# Side-chain edits in a minibinder for a Stenotrophomonas regulator

The target was a transcriptional regulator from Stenotrophomonas, possibly a single domain of the full protein. Its binding site was largely helical, with leucine, phenylalanine and alanine side chains among charged and polar ones. All structures and binding outcomes described here came from computation, not experiment.

Target sequence: MLDNAQTDPTPSSTPPDAAGNTAHKTTFELLELAARFRHPAAVAALLEACIIESNGDAQIIARTLAAIVHAQGVRDFSQRSGVSCRQLRRELTGRRPAQFATVLQVTRTLGLSLHLTATGRDG

Starting binder, 63 residues: EEKKFKRKVRKKFFQSFANFLQLLYEKTKGKGDDGEDDDDDLDFTDDTLEELIDLFNRIIRRL

Predicted structure:
């Protein structure tokens, strides 16, 4: 369970002055952001907020998972999760309904455990 | 004091995720029909990314 949680040695990115080289900038910015989305507690916070704000909309939740998986790297994630890139694409971006088994494999690979809370009455 | 610091860190993290979604949206829109459709790409539609950006902007406003 314990990952080699590597703090990114790169400082937080700030946009350069308006005159910087732009071609490598976008790729570099995405890599820096991807490092932030590796921490399971942070991912859990994203997903919990998404679930609350979307009122549990399955497609929006799956698409949020897709964005997180994309930020981490789809091929690396596919190897770690055992879910093929094609299946991730089809089920998380909404081309077909996500299988619950797929969602479980994805959340486990993200380092999450799922808990249910009874909602007897929405106060 | 630590509760306020944790909320600031959380808000900045959600802002960085919203920024990531915005960058992804702009890249997809600029090159949607360019054959950059490799296996690394999850094939997001414009509507999907717009929906997610709006959702996370609402979340950020509530933090």
């Amino acid at each position: 369970m314990l990952d080699n949680a590597q703090t990114d040695p790169t400082p937080s990115s700030t946009p350069p002055d308006a005159a910087g080289n732009t071609a490598h900038k976008t790729t570099f910015e995405l890599l820096e952001l991807a490092a932030r989305f590796r921490h399971p507690a942070a991912v859990a916070a994203l997903l919990e907020a998404c679930i609350i704000e979307s009122n549990g909309d399955a497609q929006i939740i799956a698409r949020t998972l897709a964005a997180i998986v994309h930020a981490q790297g789809v091929r690396d994630f596919s190897q770690r999760s055992g879910v093929s890139c094609r299946q991730l694409r089809r089920e998380l971006t909404g081309r077909r309904p996500a299988q619950f088994a797929t969602v479980l494999q994805v959340t486990r690979t993200l380092g999450l455990s799922l808990h249910l809370t009874a909602t007897g009455r929405d106060g | 004091e630590e509760k306020k610091f944790k909320r600031k860190v959380r808000k900045k993290f959600f802002q960085s995720f919203a920024n990531f979604l915005q960058l992804l949206y702009e890249k997809t829109k600029g090159k949607g029909d360019d054959g950059e459709d490799d296996d690394d790409d999850l094939d997001f539609t414009d509507d999907t990314l717009e929906e997610l950006i709006d959702l996370f902007n609402r979340i950020i406003r509530r933090l």

The binder met the target through two helices and the acidic loop between them. Edits always refer to binder residues. Each design was made from, and compared with, the best design so far.

## 1. D40N/L55K

D40N/L55K gave a predicted loss. In the loop, N40 replaced a salt bridge to target R75 with a hydrogen bond. In helix 2, L55 had rested against target C50, E53 and S54, whereas K55 met only target I60. The salt bridge from binder R58 to target E53 also disappeared. Weaker charge pairing and poorer packing may both have contributed, and the starting design was retained.

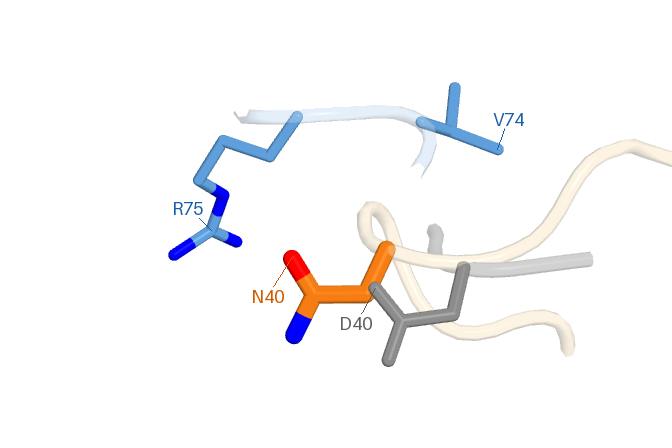
D40N beside target V74 and R75, with the old side chain gray, the new one orange and target residues blue. Dashes in these pictures mark polar contacts in a single prediction; the text counts only contacts that most of the models share.

## 2. F13Y/F20Y/F56H/I59A

A large predicted loss followed F13Y/F20Y/F56H/I59A, with no reliable placement of the binder. Binder F13 and F20 had both contacted target F37, binder F56 had met target L46 and T64, and binder I59 had covered target A49 and E53. The edits added polar groups to the rings and shortened the isoleucine, plausibly disrupting a mostly nonpolar surface.

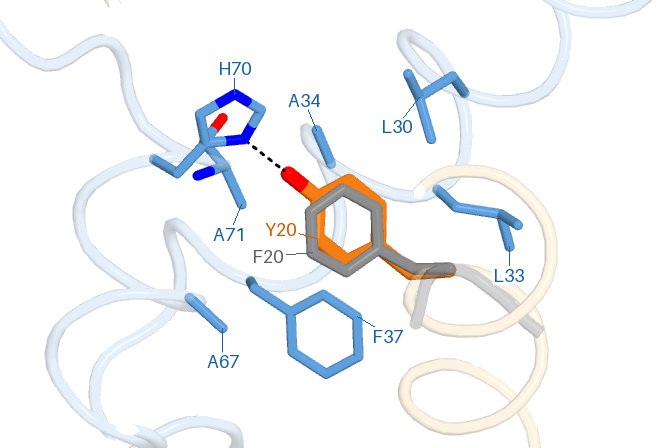
F20Y among target L30, F37, A67 and A71.

## 3. T48N/L55E

T48N/L55E produced a predicted loss. N48 stayed against target R63 and added a hydrogen bond to the backbone of target T93. E55, like K55 earlier, left target C50, E53 and S54 for I60, and binder D40 lost its salt bridge to target R75. Opposite charges at position 55 had now accompanied losses, suggesting a preference for a nonpolar side chain, although neither was tested alone.

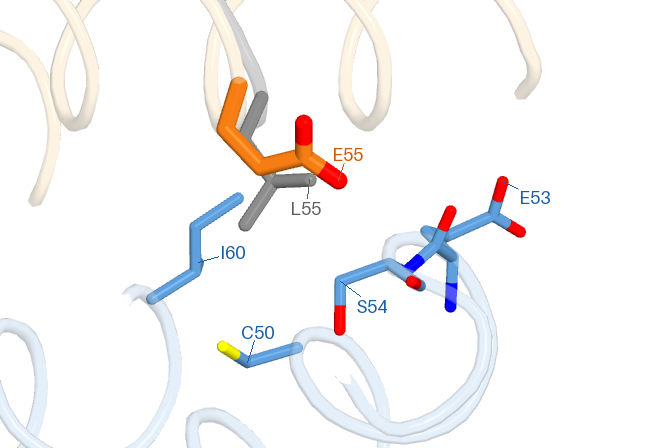
L55E near target C50, E53, S54 and I60.

## 4. D33A/D43E

D33A/D43E brought a predicted gain and became the best design so far. Binder position 33 made no lasting contact before or after, and E43 lay against target R89 as D43 had. Glutamate keeps the negative charge with a longer reach, which could suit this arginine, but the contacts did not explain the gain.

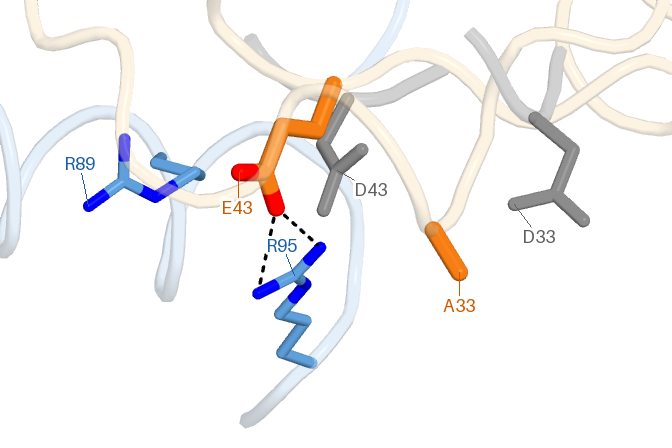
D43E and D33A, shown with target R89 and R95.

## 5. S16W/F17E/E51Q/R62K

With S16W/F17E/E51Q/R62K, the predicted loss was large and the binding arrangement uncertain. Binder F17 had sat among target F37, L46 and I68, where a glutamate would be costly to bury. W16 added bulk where serine had only grazed target L33, R36 and F37. The remaining edits altered the binder's salt-bridge partners for target R63 and E53. F17E was a plausible cause but was not isolated.

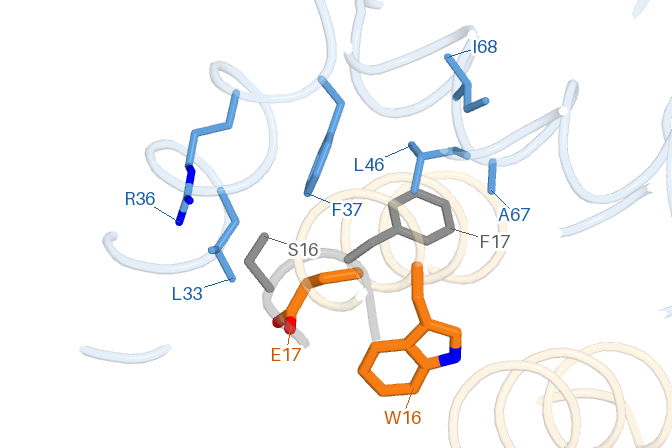
F17E and S16W, laid onto the earlier design's pose, with target L33, R36, F37, L46 and I68.

## 6. F13I/F20M/T48A/E51Q

F13I/F20M/T48A/E51Q yielded a predicted gain, and all four edits were carried forward. I13 kept target A42 and L46 but released F37. M20 left target L30 and F37, kept L33 and A71, and reached A67. A48 still touched target R63, while Q51 exchanged a salt bridge to that arginine for a hydrogen bond. Smaller or more flexible nonpolar side chains may have seated helix 1 better, though no single edit could be credited.

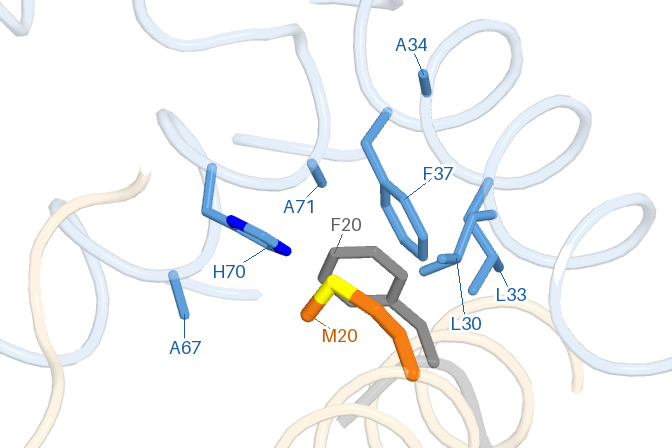
F20M among target L30, L33, F37, A67 and A71.

## 7. F14A/F44N

The pair F14A/F44N caused a large predicted loss and left no dependable model of the complex. Binder F14 had covered target A45, L46 and A49, and binder F44 had covered target A66, A67 and H70. Alanine-rich helix faces leave room for a broad ring, and neither replacement was likely to fill that space.

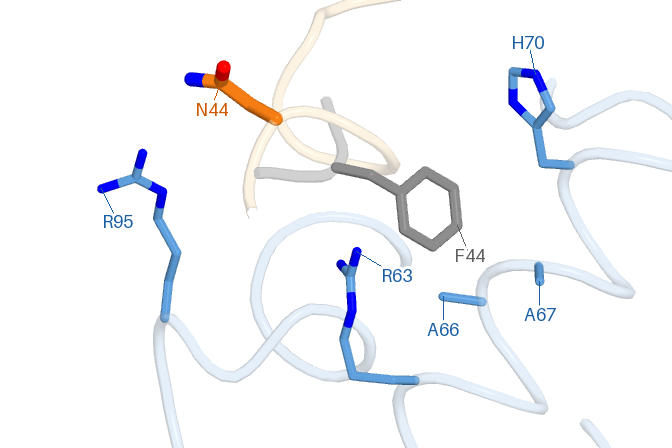
F44N near target A66, A67 and H70.

## 8. I13V/F17M/D41Q/L52E

I13V/F17M/D41Q/L52E led to a large predicted loss, without a trustworthy pose. The helix 1 edits shortened one side chain and removed the ring of another, both of which had contacted target L46. L52E put a charge where leucine had lain along target R63 and T64. Binder D41 had only brushed target V74 and R89, so disturbed packing in the helices seemed the likelier explanation.

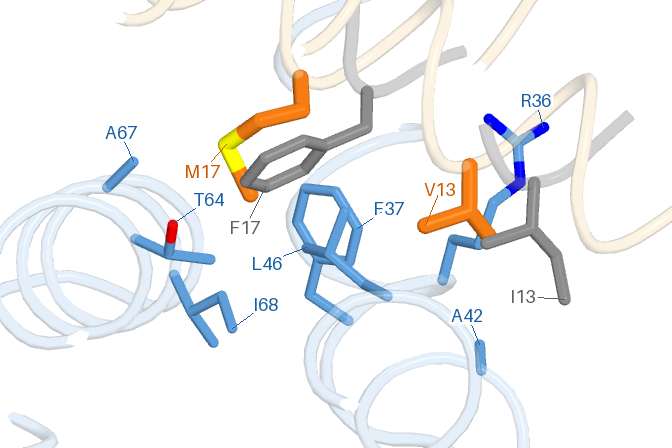
F17M and I13V with target F37, A42, L46, A67 and I68.

## 9. S16G/L55V

S16G/L55V left predicted binding essentially unchanged and was not adopted. G16 skimmed the same target residues as serine. V55 kept target E53, gave up C50 and S54, and met I60, while binder F56 picked up target C50. A smaller nonpolar residue thus appeared tolerable at position 55, perhaps because its neighbor compensated.

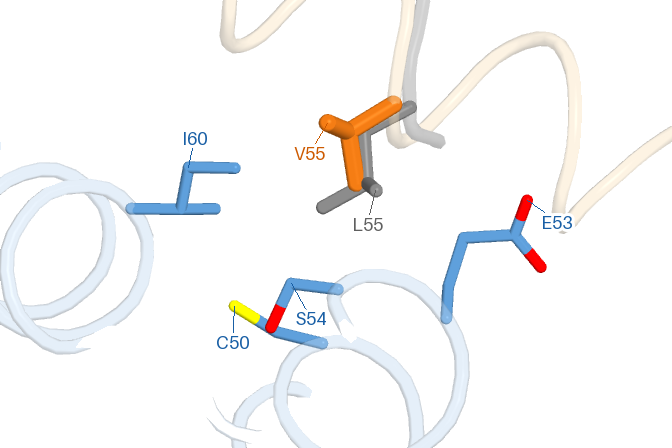
L55V beside target C50, E53, S54 and I60.

## 10. E2P/S16G/N19E

A predicted gain made E2P/S16G/N19E the best design so far. Binder positions 2 and 19 had no persistent contacts in either form, and G16 only grazed target L33 and F37. Elsewhere, binder F5 gained contact with target A41. Proline may have helped orient the binder's N-terminal loop, but the contacts at the edited positions offered no explanation.

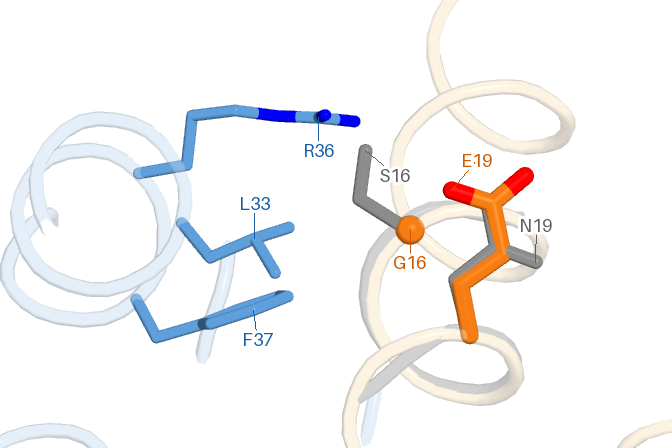
S16G and N19E, shown with target L33, R36 and F37.

## 11. F17M/L24W/L42V/E43Q

F17M/L24W/L42V/E43Q incurred a large predicted loss, and the binder could not be placed with confidence. Binder F17 had spanned target F37, L46, T64, A67 and I68, and binder L24 had touched target H70. In the loop, L42 had nestled among target A66, V74, L88 and R89, while E43 by now formed salt bridges to target R89 and R95. Valine offered less reach and glutamine no charge, so several anchors probably weakened together.

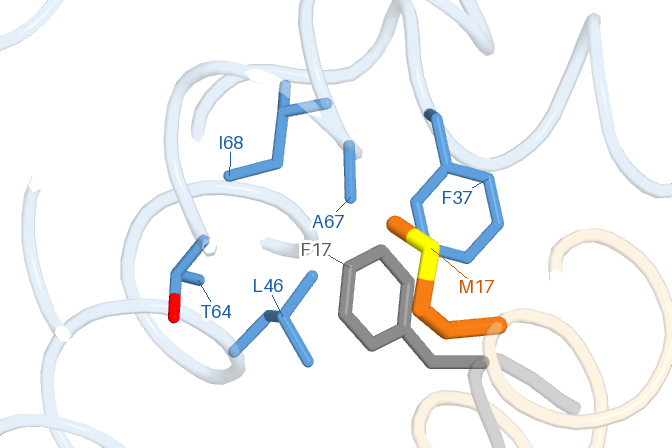
F17M among target F37, L46, T64, A67 and I68.

## 12. K3R/L24E/F44N

For K3R/L24E/F44N, the result was a predicted loss. Binder position 3 stayed clear of the target. E24 lost target H70, and N44 lost target A66, A67, H70 and T93. The pose shifted, and binder L42 separated from target A66, V74 and L88, suggesting that the loop's nonpolar residues supported one another.

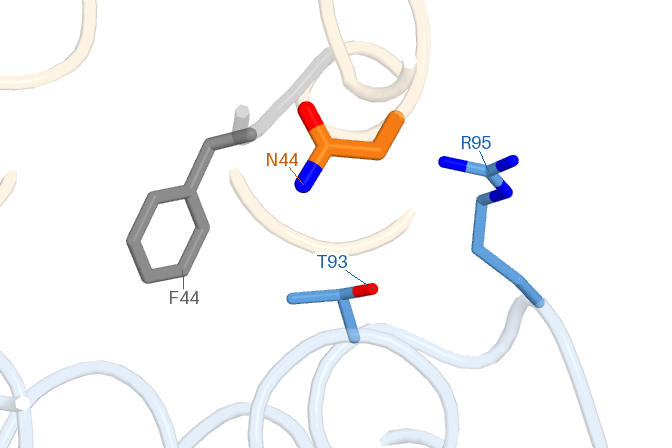
F44N with target T93 and R95, the old binder laid onto the new pose.

## 13. F14R/D38L

F14R/D38L resulted in a large predicted loss, with no well-defined complex. Binder D38 had made no stable contact, whereas binder F14 had covered target A45, L46 and A49. Placing a charged arginine on that nonpolar patch was the more probable cause.

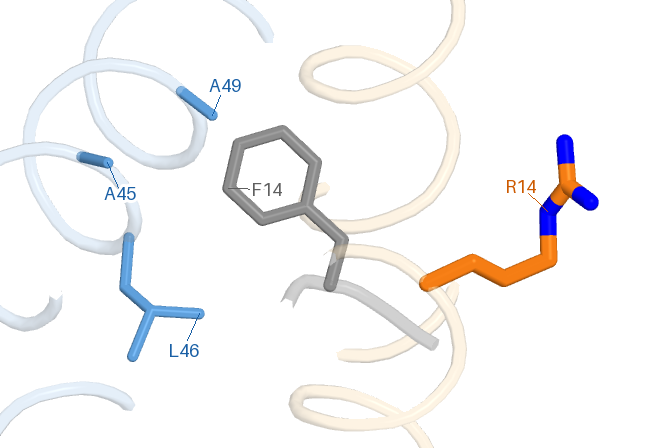
F14R, laid onto the earlier design's pose, with target A45, L46 and A49.

## 14. F5L/F44N/Q51S

The predicted loss from F5L/F44N/Q51S was large. In a shifted pose, binder residue 5 moved from target A41 and A42 to A45, E48 and A49. N44 gave up the ring's contacts and only brushed target R95. S51 lost both target I60 and the hydrogen bond to target R63. Binder R10 formed a salt bridge to target E53, but binder I13, F14 and F17 each lost some packing, which the new charge pair apparently could not offset.

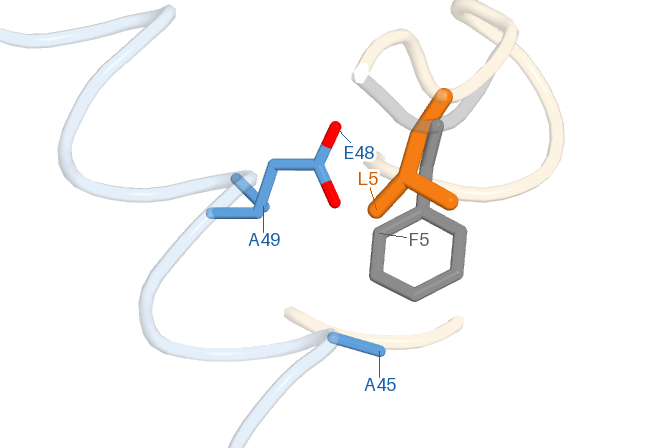
F5L with target A45, E48 and A49, the old binder laid onto the new pose.

## 15. K4Y/K12D/F14V/F56W

K4Y/K12D/F14V/F56W registered a predicted loss. Y4 gave up a salt bridge to target E48, and D12 lost a backbone hydrogen bond to target R36. V14 merely grazed target L46, consistent with a need for a large nonpolar side chain there. W56 kept target L46 but traded T64 for A49, so its extra bulk moved the contact without clearly extending it.

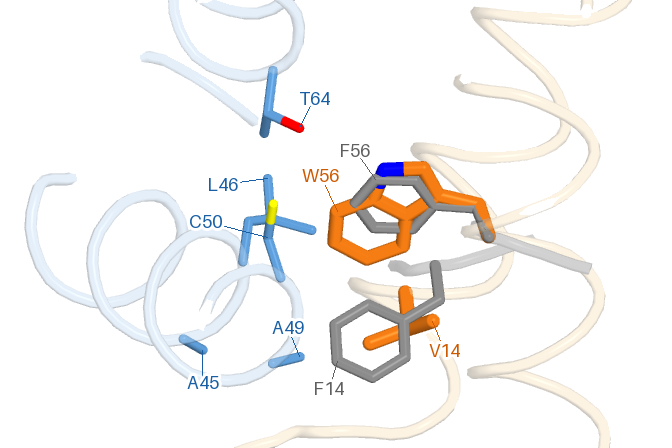
F56W and F14V with target A45, L46, A49 and T64.

## 16. L23N/F44N

L23N/F44N showed a large predicted loss, and its placement on the target was unresolved. Binder L23 had no regular target contact, which pointed to removal of the F44 ring from target A66, A67, H70 and T93. An effect of L23N on the binder's own fold could not be excluded.

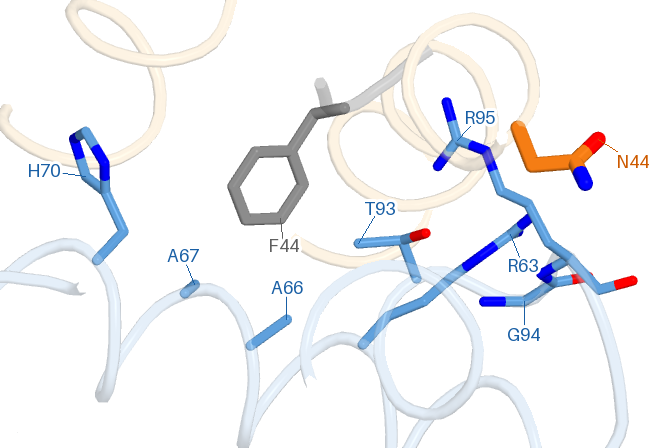
F44N, laid onto the earlier design's pose, with target A66, A67, H70 and T93.

## 17. F5M/K12D/R58N/I59W

A predicted loss accompanied F5M/K12D/R58N/I59W. M5 moved toward target A45, E48 and A49, as leucine had. D12 lost the hydrogen bond to target R36, and N58 lost the salt bridge to target E53. W59 left target A49 and spread over C50, E53, S54 and I60. That broader coverage, and new contacts from binder R10, apparently did not compensate as binder I13, F14 and M20 lost packing.

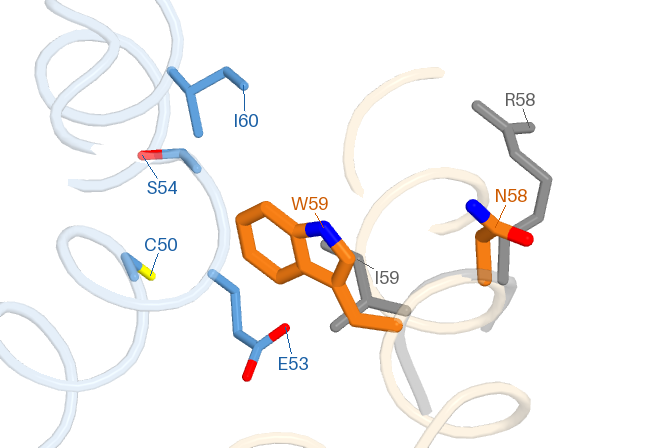
I59W and R58N with target C50, E53, S54 and I60, the old binder laid onto the new pose.

## 18. K12D/T45F

K12D/T45F came out as a predicted loss. D12 no longer engaged target R36. F45, unlike the threonine, reached target A66, H70 and T93, a surface that binder F44 had already occupied. The pose shifted: binder R10 paired with target E53, while binder F5, I13 and F14 lost target A41, A42 and A45, respectively. The added ring may have rearranged the interface more than it enlarged it.

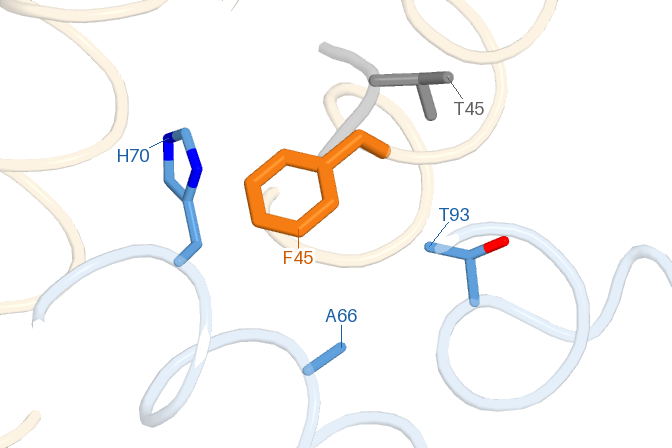
T45F with target A66, H70 and T93, the old binder laid onto the new pose.

## The best design and the target's preferences

Design 10 was best overall, with a confidently modelled interface and a large predicted gain over the start. It combined D33A/D43E, F13I/F20M/T48A/E51Q and E2P/S16G/N19E.

Final sequence: EPKKFKRKVRKKIFQGFAEMLQLLYEKTKGKGADGEDDDDDLEFTDDALEQLIDLFNRIIRRL

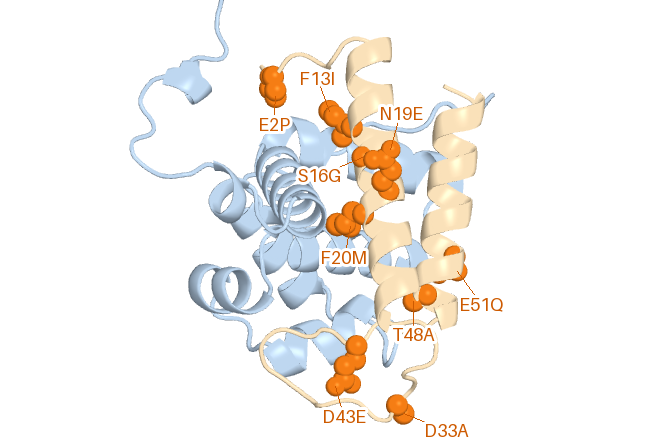
The final complex, with the target pale blue, the binder pale orange and side chains that differ from the start as orange spheres.

Edits were always combined, so preferences at single positions remained inferences. The predictions favored phenylalanine at binder positions 14, 17 and 44, covering the target surfaces around A45/L46/A49, F37/I68 and A66/A67/H70, respectively. Every design that replaced one of these rings lost ground, as did those replacing binder F5 beside target A41 and A42. Aliphatic side chains suited binder positions 13 and 20, while binder L24, L42, L52, F56 and I59 completed the nonpolar surface. Position 55 accepted leucine or valine.

Around that surface, the predictions favored complementary polar groups: binder E43 toward target R89 and R95, binder K4 toward target E48, binder R58 and R62 toward target E53, and binder Q51 hydrogen-bonded to target R63. They disfavored charged or polar replacements at the nonpolar anchors, aspartate in place of binder K12, and new contacts gained at the expense of helix 1 packing.